Interviewer: What is the target?

Designer: It is the endoribonuclease YbeY from the Parcubacteria group, possibly just one domain of the protein. The binder is a nanobody.

Interviewer: Here are the starting sequences.

Target: MIRVIVRSKYRKYEKLEKEVRKAARAALGFLGKDNVSVEVNLVGNGEIKNLNRKFRKKNKVANVLSFSEPTGFPHPESRLCLLGEIYLAPDRVRAEGEELGRLAVHGVLHLLGFSHSREGDKMKMEKLEEKING

Nanobody: QVKLQESGGGLVQPGGSLRLSCASSVPISSIDVMGWYRQAPGKQRELVAGISSDGMTAYADSVKGRFTISRDDAKNTVFLQMNSLTTEDTAVYYCNALYFAKGSVRIYWGQGTQVTVSS

Predicted complex (target, then binder):
Amino acid sequence: MIRVIVRSKYRKYEKLEKEVRKAARAALGFLGKDNVSVEVNLVGNGEIKNLNRKFRKKNKVANVLSFSEPTGFPHPESRLCLLGEIYLAPDRVRAEGEELGRLAVHGVLHLLGFSHSREGDKMKMEKLEEKING
Amino acid sequence: QVKLQESGGGLVQPGGSLRLSCASSVPISSIDVMGWYRQAPGKQRELVAGISSDGMTAYADSVKGRFTISRDDAKNTVFLQMNSLTTEDTAVYYCNALYFAKGSVRIYWGQGTQVTVSS
């Protein structure tokens, strides 16, 4: 079972919840997750800017932020493992010409530990070196 | 429509290596996540590795340290380097892609390539 709970800080975002829920659920399924729960919060530019400053040390409005649940901590009486929380700023996403569901997918990738690996970073650097040296 | 074509499968001895390729009919920079799945006979299909459009990766625990996923945007190709192969890695390997556009998620699959690890 995959549970995606979408909450809107403001009523104007409630119409966006279905798209966000579908996108996040599809990404979790695509990545082989089962028995998991994810919370997605639709918030304003001011709130996500404050979160970005507090937790990422960046003084700007973000379009998406993800906060993973600490691994190894069981949730009593829950059958689902809470992966963490995603914050999306719909007004910022629209202003950038992006699609909200696409940013929801990106938020899921971060929750699932997608990262720039040493091998991935090495491959990018090797291609740049080849282009420069070739 | 996104079409995916796997190649590079075959027969290999335990301890050997193979490199799988997945060519895309569209620029892979436009695909949000690409990945490799595998399915052994009688088993459920399982995720092996995934790579995002900006190069982030994740791996199944069973292949960490042995397999490496990578991408070459100029060739529209994603690769899976498989080292230290064992008979447990014998499966059909499928490339897949998750593409988000206009409020929806679309998922595409390749037809698969056989990897057989046998003495």

Where is the site?

Designer: It spans helical residues of the target from Glu19 to Leu31 and from Gly101 to His110, along with loop residues Gly32, Glu99 and Gly113 to His116. Numbering is sequential along each chain and follows no antibody scheme. Every structure here, and every gain, loss or neutral effect, is a computational estimate rather than a measurement.

Interviewer: Each trial is compared with the best design so far, the parent sequence. What does G103D do, in the nanobody's CDR3?

Designer: It is predicted to bind far more weakly. Gly103 makes a backbone hydrogen bond to the target's Glu99, whereas the aspartate variant has no reliable placement on the target. The loop may need glycine's small size or flexibility here.

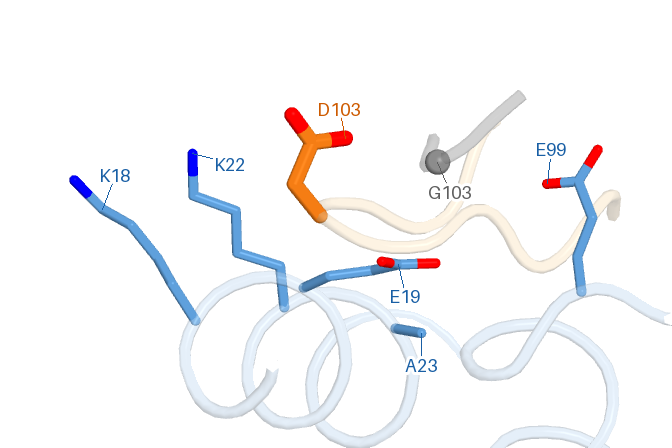
G103D laid onto the parent's pose near Glu19, Lys22, Ala23 and Glu99, with the old side chain gray, the new one orange and target residues blue. Here and below, any dashes link polar atoms that lie close in one sampled model; the text counts only contacts that most of the models share.

Interviewer: What about G55E, in CDR2?

Designer: Predicted binding is about the same, so the parent sequence stays. Gly55 only grazes the target's Ser115, His116 and Lys124. Glutamate brushes the first two and finds no salt bridge for its new charge.

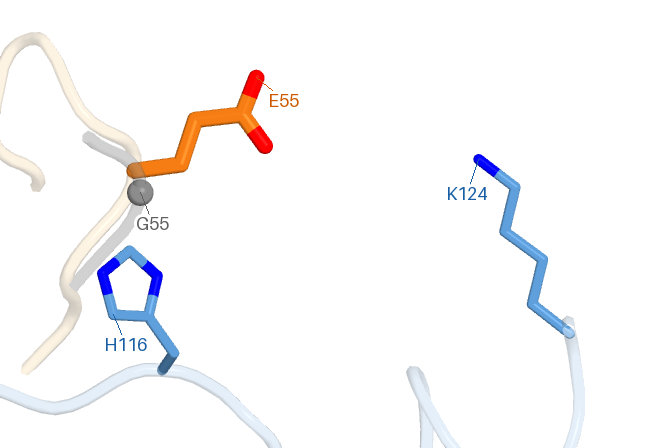
G55E beside the target's His116 and Lys124.

Interviewer: And A97V, in CDR3?

Designer: That makes no real difference to predicted binding, and we keep alanine. Both residues just skim the target's Phe30, so the extra hydrophobic bulk seems to go unused.

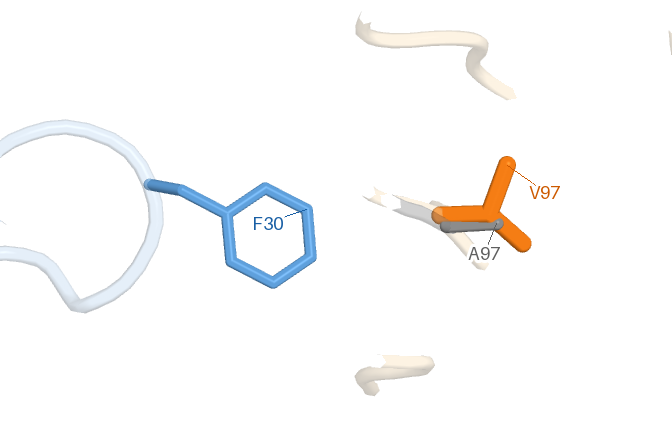
A97V with the target's Phe30.

Interviewer: How does A101R fare, further along that loop?

Designer: It is predicted to bind more tightly and becomes the parent sequence. Arginine, like alanine, has only marginal contact with the target's Glu99. A positive charge near that acid could help, but no salt bridge appears, so the contacts leave the gain unexplained.

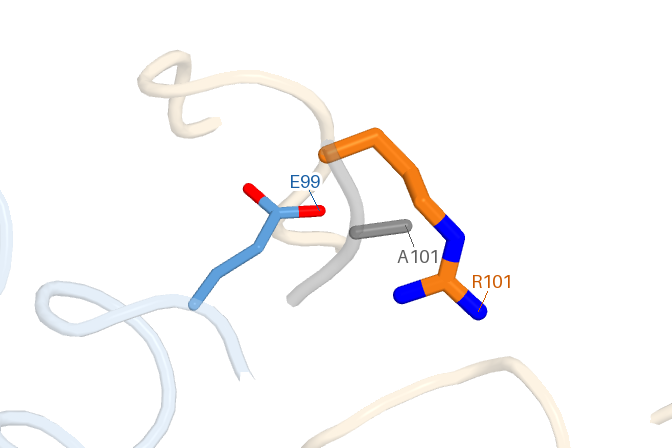
A101R with the target's Glu99.

Interviewer: What happens with T57P, in CDR2?

Designer: The model has it binding much more weakly. Thr57 forms a backbone-to-backbone hydrogen bond with the target's Ser115. Proline, which has no amide hydrogen and restricts the backbone, loses that bond and merely grazes Gly113. The pose shifts: the nanobody's Ser52 gains contact with Leu109, but its Met56 leaves Ser115 and His116, and its Ala58 leaves Phe114. The bond probably holds CDR2 in register with this target loop.

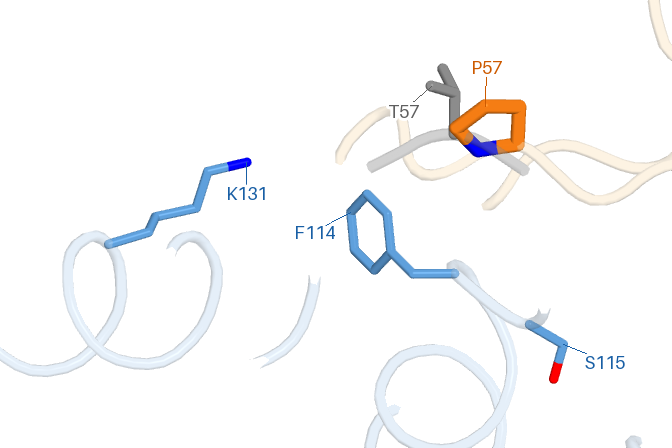
T57P near the target's Phe114, Ser115 and Lys131.

Interviewer: Staying in CDR2, what about D54E?

Designer: This variant is predicted to bind more weakly. Asp54 just brushes the target's His116, while the longer glutamate reaches His106, resting against it and forming a hydrogen bond. The contacts don't explain the loss, and they show that an added hydrogen bond need not improve a design.

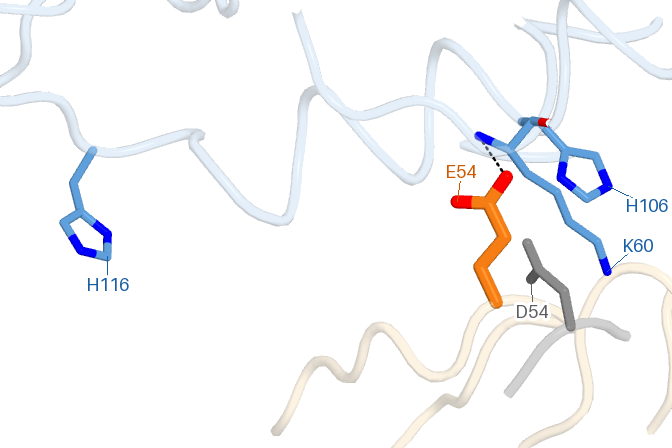
D54E with the target's Lys60, His106 and His116.

Interviewer: What does M56Y do?

Designer: It is expected to bind more weakly. Met56 in CDR2 nestles among the target's Leu109, His110, Phe114, Ser115 and His116. Tyrosine keeps only His110, and over in CDR3 the nanobody's Val105 loses contact with Ala23. Flexible methionine can presumably follow this uneven surface in a way that a rigid ring cannot.

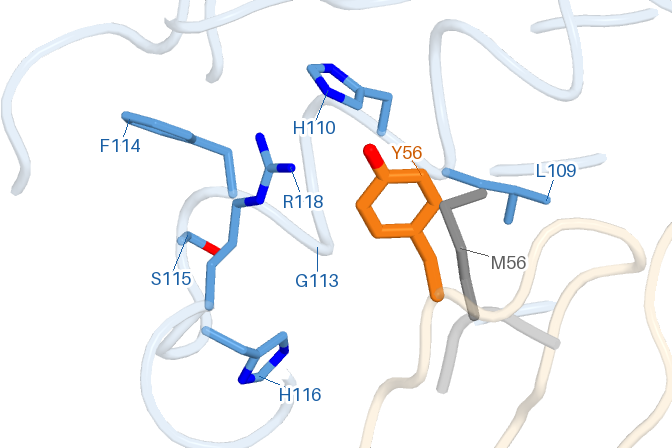
M56Y among the target's Leu109, His110, Phe114, Ser115 and His116.

Interviewer: And G55S?

Designer: Predicted binding is essentially unchanged, and glycine stays. In this parent sequence Gly55 grazes the target's Ser115, and serine adds only a light touch on His116. With glutamate also neutral, this looks like a tolerant position at the rim of the interface.

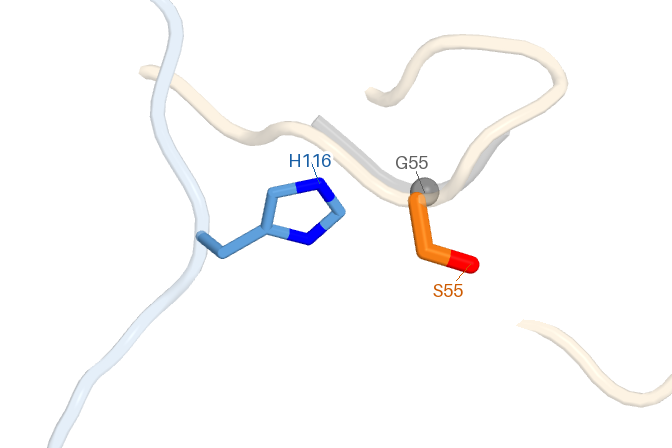
G55S beside the target's His116.

Interviewer: Over in CDR1, how does V33W turn out?

Designer: It is predicted to bind far more weakly. Val33 sits against the target's Phe30 and Leu109. Tryptophan keeps both and adds Leu31, but the pose moves. The nanobody's Asp32 gains a hydrogen bond to His106, and its Phe100 meets the target's Val105. Meanwhile, its framework Tyr37 loses a hydrogen bond to the Gly32 backbone, its Leu47 comes off Leu31, and its Met56 comes off Ser115. The large ring seems to wedge the nanobody out of position.

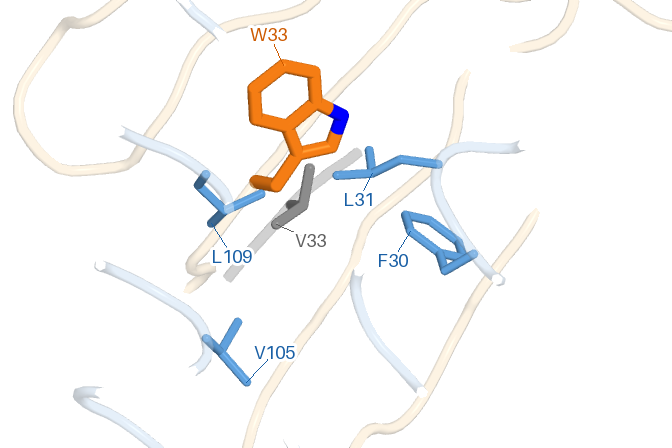
V33W with the target's Phe30, Leu31, Val105 and Leu109.

Interviewer: What about G103E?

Designer: It should bind much more weakly, according to the prediction. Glycine's backbone hydrogen bond to the target's Glu99 gives way to a complex too uncertain to interpret. The longer acid is no more acceptable than aspartate.

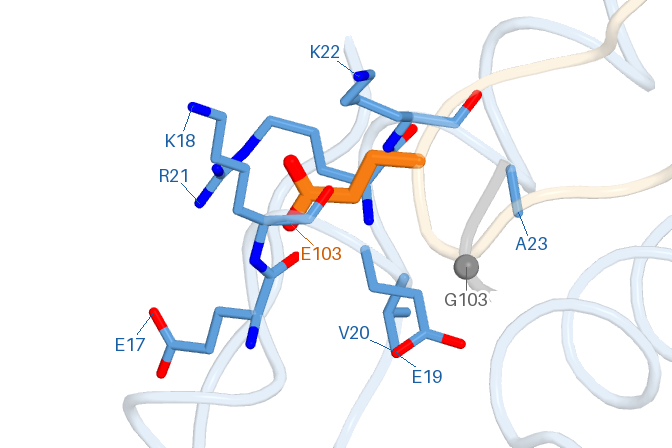
G103E laid onto the parent's pose, beside the target's Glu17 to Ala23.

Interviewer: What comes of D54S?

Designer: The serine variant is predicted to bind more weakly. It keeps aspartate's faint contact with the target's His116 and adds an equally faint one with His106. Since glutamate also loses, charge alone is not the explanation. Aspartate's particular length and shape may support the CDR2 turn, though the contacts cannot show that.

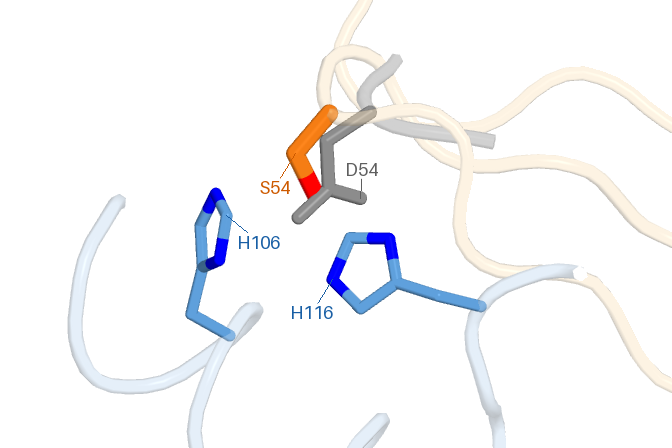
D54S with the target's His106 and His116.

Interviewer: And T57I?

Designer: It is modelled to bind more weakly, though the drop is smaller than with proline. Isoleucine preserves the backbone hydrogen bond to the target's Ser115, yet the nanobody's Tyr37 loses its bond to Gly32. So the side chain seems to matter too, with threonine's smaller, polar group perhaps helping the nanobody sit evenly.

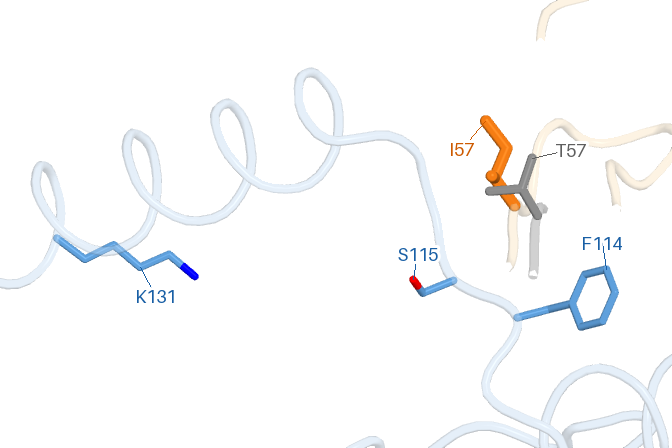
T57I near the target's Phe114, Ser115 and Lys131.

Interviewer: Back in CDR3, what does F100I do?

Designer: It is predicted to bind more tightly, and it joins A101R in the parent sequence. Phe100 spreads across the target's Glu19, Ala23, Glu99, Gly101 and Arg102. Isoleucine keeps Gly101 and Arg102, gives up the others and reaches the target's Val105. The nanobody's own Val105 also gains contact with Lys22. A compact, branched side chain probably fits this helix better than a broad ring lying partly against acidic residues.

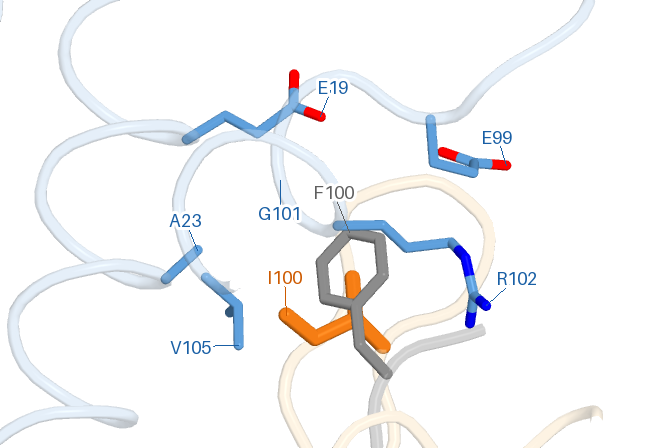
F100I with the target's Glu19, Ala23, Glu99, Gly101, Arg102 and Val105.

Interviewer: How about G103L?

Designer: That is predicted to bind far more weakly. In the current parent's model, Gly103 lightly touches the target's Glu19 and Glu99, and with leucine no dependable pose emerges. An uncharged residue fares as badly as the acids, which points to limited room or a backbone shape that needs glycine, rather than simple charge repulsion.

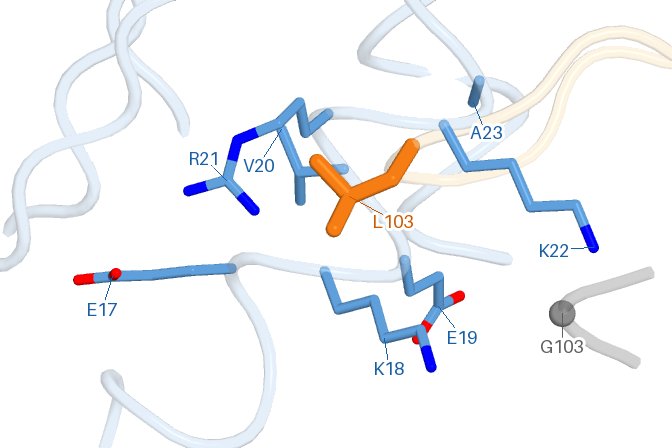
G103L laid onto the parent's pose, beside the target's Glu17 to Ala23.

Interviewer: What happens with Y99R, also in CDR3?

Designer: The prediction is that it binds more tightly, so this change is carried forward too. Neither tyrosine nor arginine keeps any lasting contact with the target. Next door, the nanobody's Leu98 trades the target's Val105 for Ala26. The benefit may come indirectly from how the loop settles, but the contacts give no firm cause.

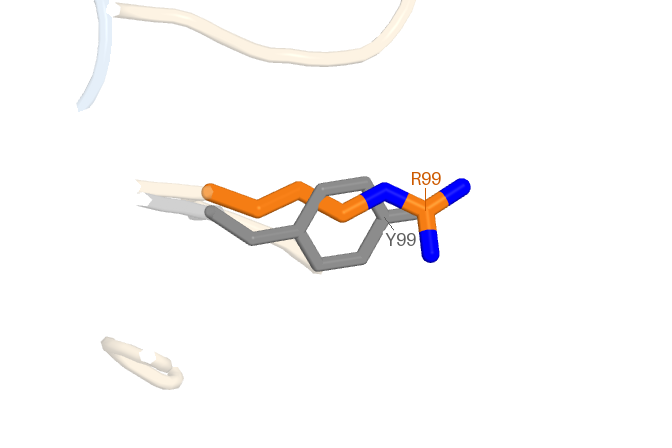
Y99R, with no target residue close enough to be drawn.

Interviewer: And S104E?

Designer: Predicted binding stays about level, so we keep serine. Ser104 has no persistent target contact, while glutamate forms a salt bridge with the target's Lys22. Exposed charge pairs often gain little over their interactions with water, which may be the case here.

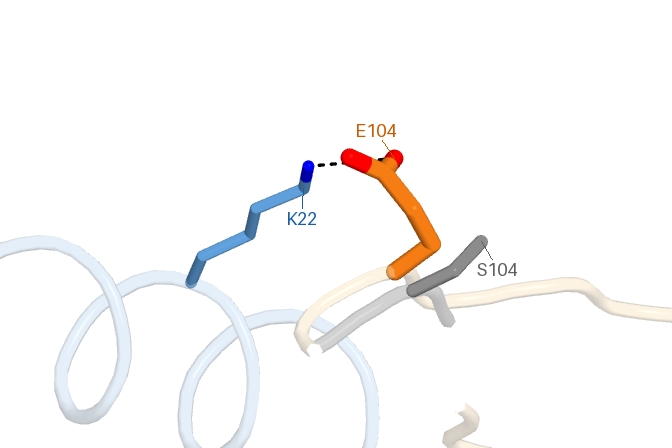
S104E with the target's Lys22.

Interviewer: What does I51F do, in CDR2?

Designer: It is expected to bind more weakly. Both isoleucine and phenylalanine only skim the target's Phe114, and the nanobody's Val105 even gains contact with Ala23. That doesn't account for the loss. Possibly the ring fits poorly within the nanobody itself.

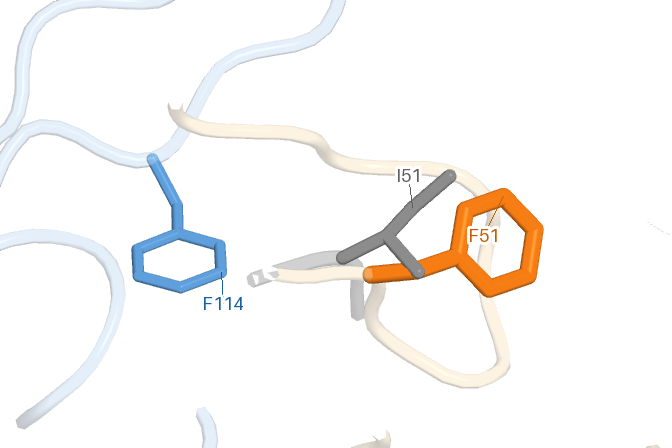
I51F with the target's Phe114.

Interviewer: And K102G, in CDR3?

Designer: It is predicted to bind about as well as the parent sequence, which stays as it is. Glycine retains lysine's hydrogen bond to the target's Glu99, and the nanobody's Ile100 picks up Ala23. That bond comes from the backbone, which is probably why the side chain can go.

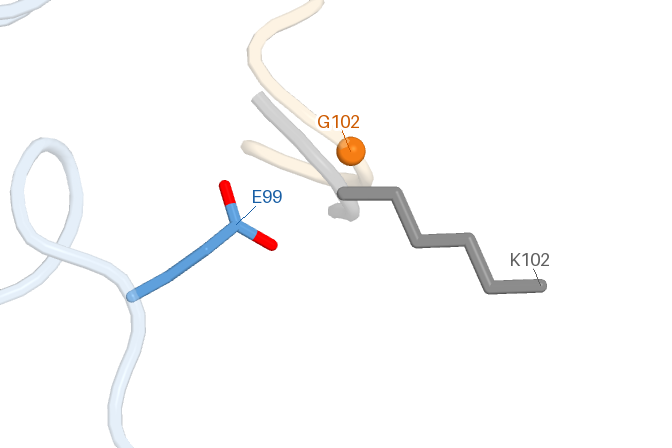
K102G with the target's Glu99.

Interviewer: Which design is best overall?

Designer: The one carrying Y99R+F100I+A101R, all in CDR3. It is predicted to bind far more tightly than the starting nanobody, and its interface is modelled with confidence.

Final nanobody: QVKLQESGGGLVQPGGSLRLSCASSVPISSIDVMGWYRQAPGKQRELVAGISSDGMTAYADSVKGRFTISRDDAKNTVFLQMNSLTTEDTAVYYCNALRIRKGSVRIYWGQGTQVTVSS

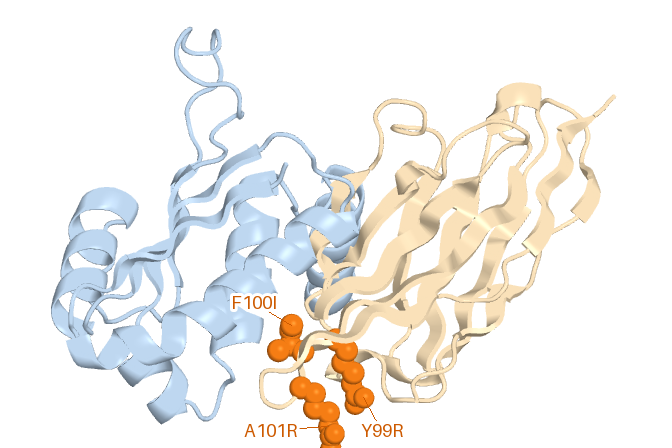
The final complex, with the target pale blue, the nanobody pale orange and the side chains changed by Y99R+F100I+A101R as orange spheres.

Interviewer: So what does this target want from a binder?

Designer: The predictions favor snug, mostly hydrophobic contact around the target's Phe30, supplied by the nanobody's Val33, Asn96, Leu98 and Ile107. The framework contributes too, with Leu47 against the target's Leu31 and Tyr37 bonded to the backbone of Phe30 and Gly32. The nanobody's Asp32 forms a salt bridge with the target's Arg102. Of these positions only 33 is varied, and it prefers valine to tryptophan.

In CDR2, they favor flexible Met56 against the target's His110 and Phe114 to His116, and Thr57 with its backbone bonded to Ser115. Ile51 and Asp54 are worth keeping despite their slight contacts.

In CDR3, they favor compact Ile100 against the target's Gly101, Arg102 and Val105, and a loop whose backbone at 102 and 103 can bond to the target's Glu99. Arginines at nanobody positions 99 and 101 help, for reasons that remain uncertain, while 55, 97, 102 and 104 tolerate the changes tried.

Above all, the predictions argue against replacing Gly103, putting proline at 57, or introducing aromatic rings at 33, 51 or 56. A new contact is a poor guide by itself, so judge each change by how the whole interface responds.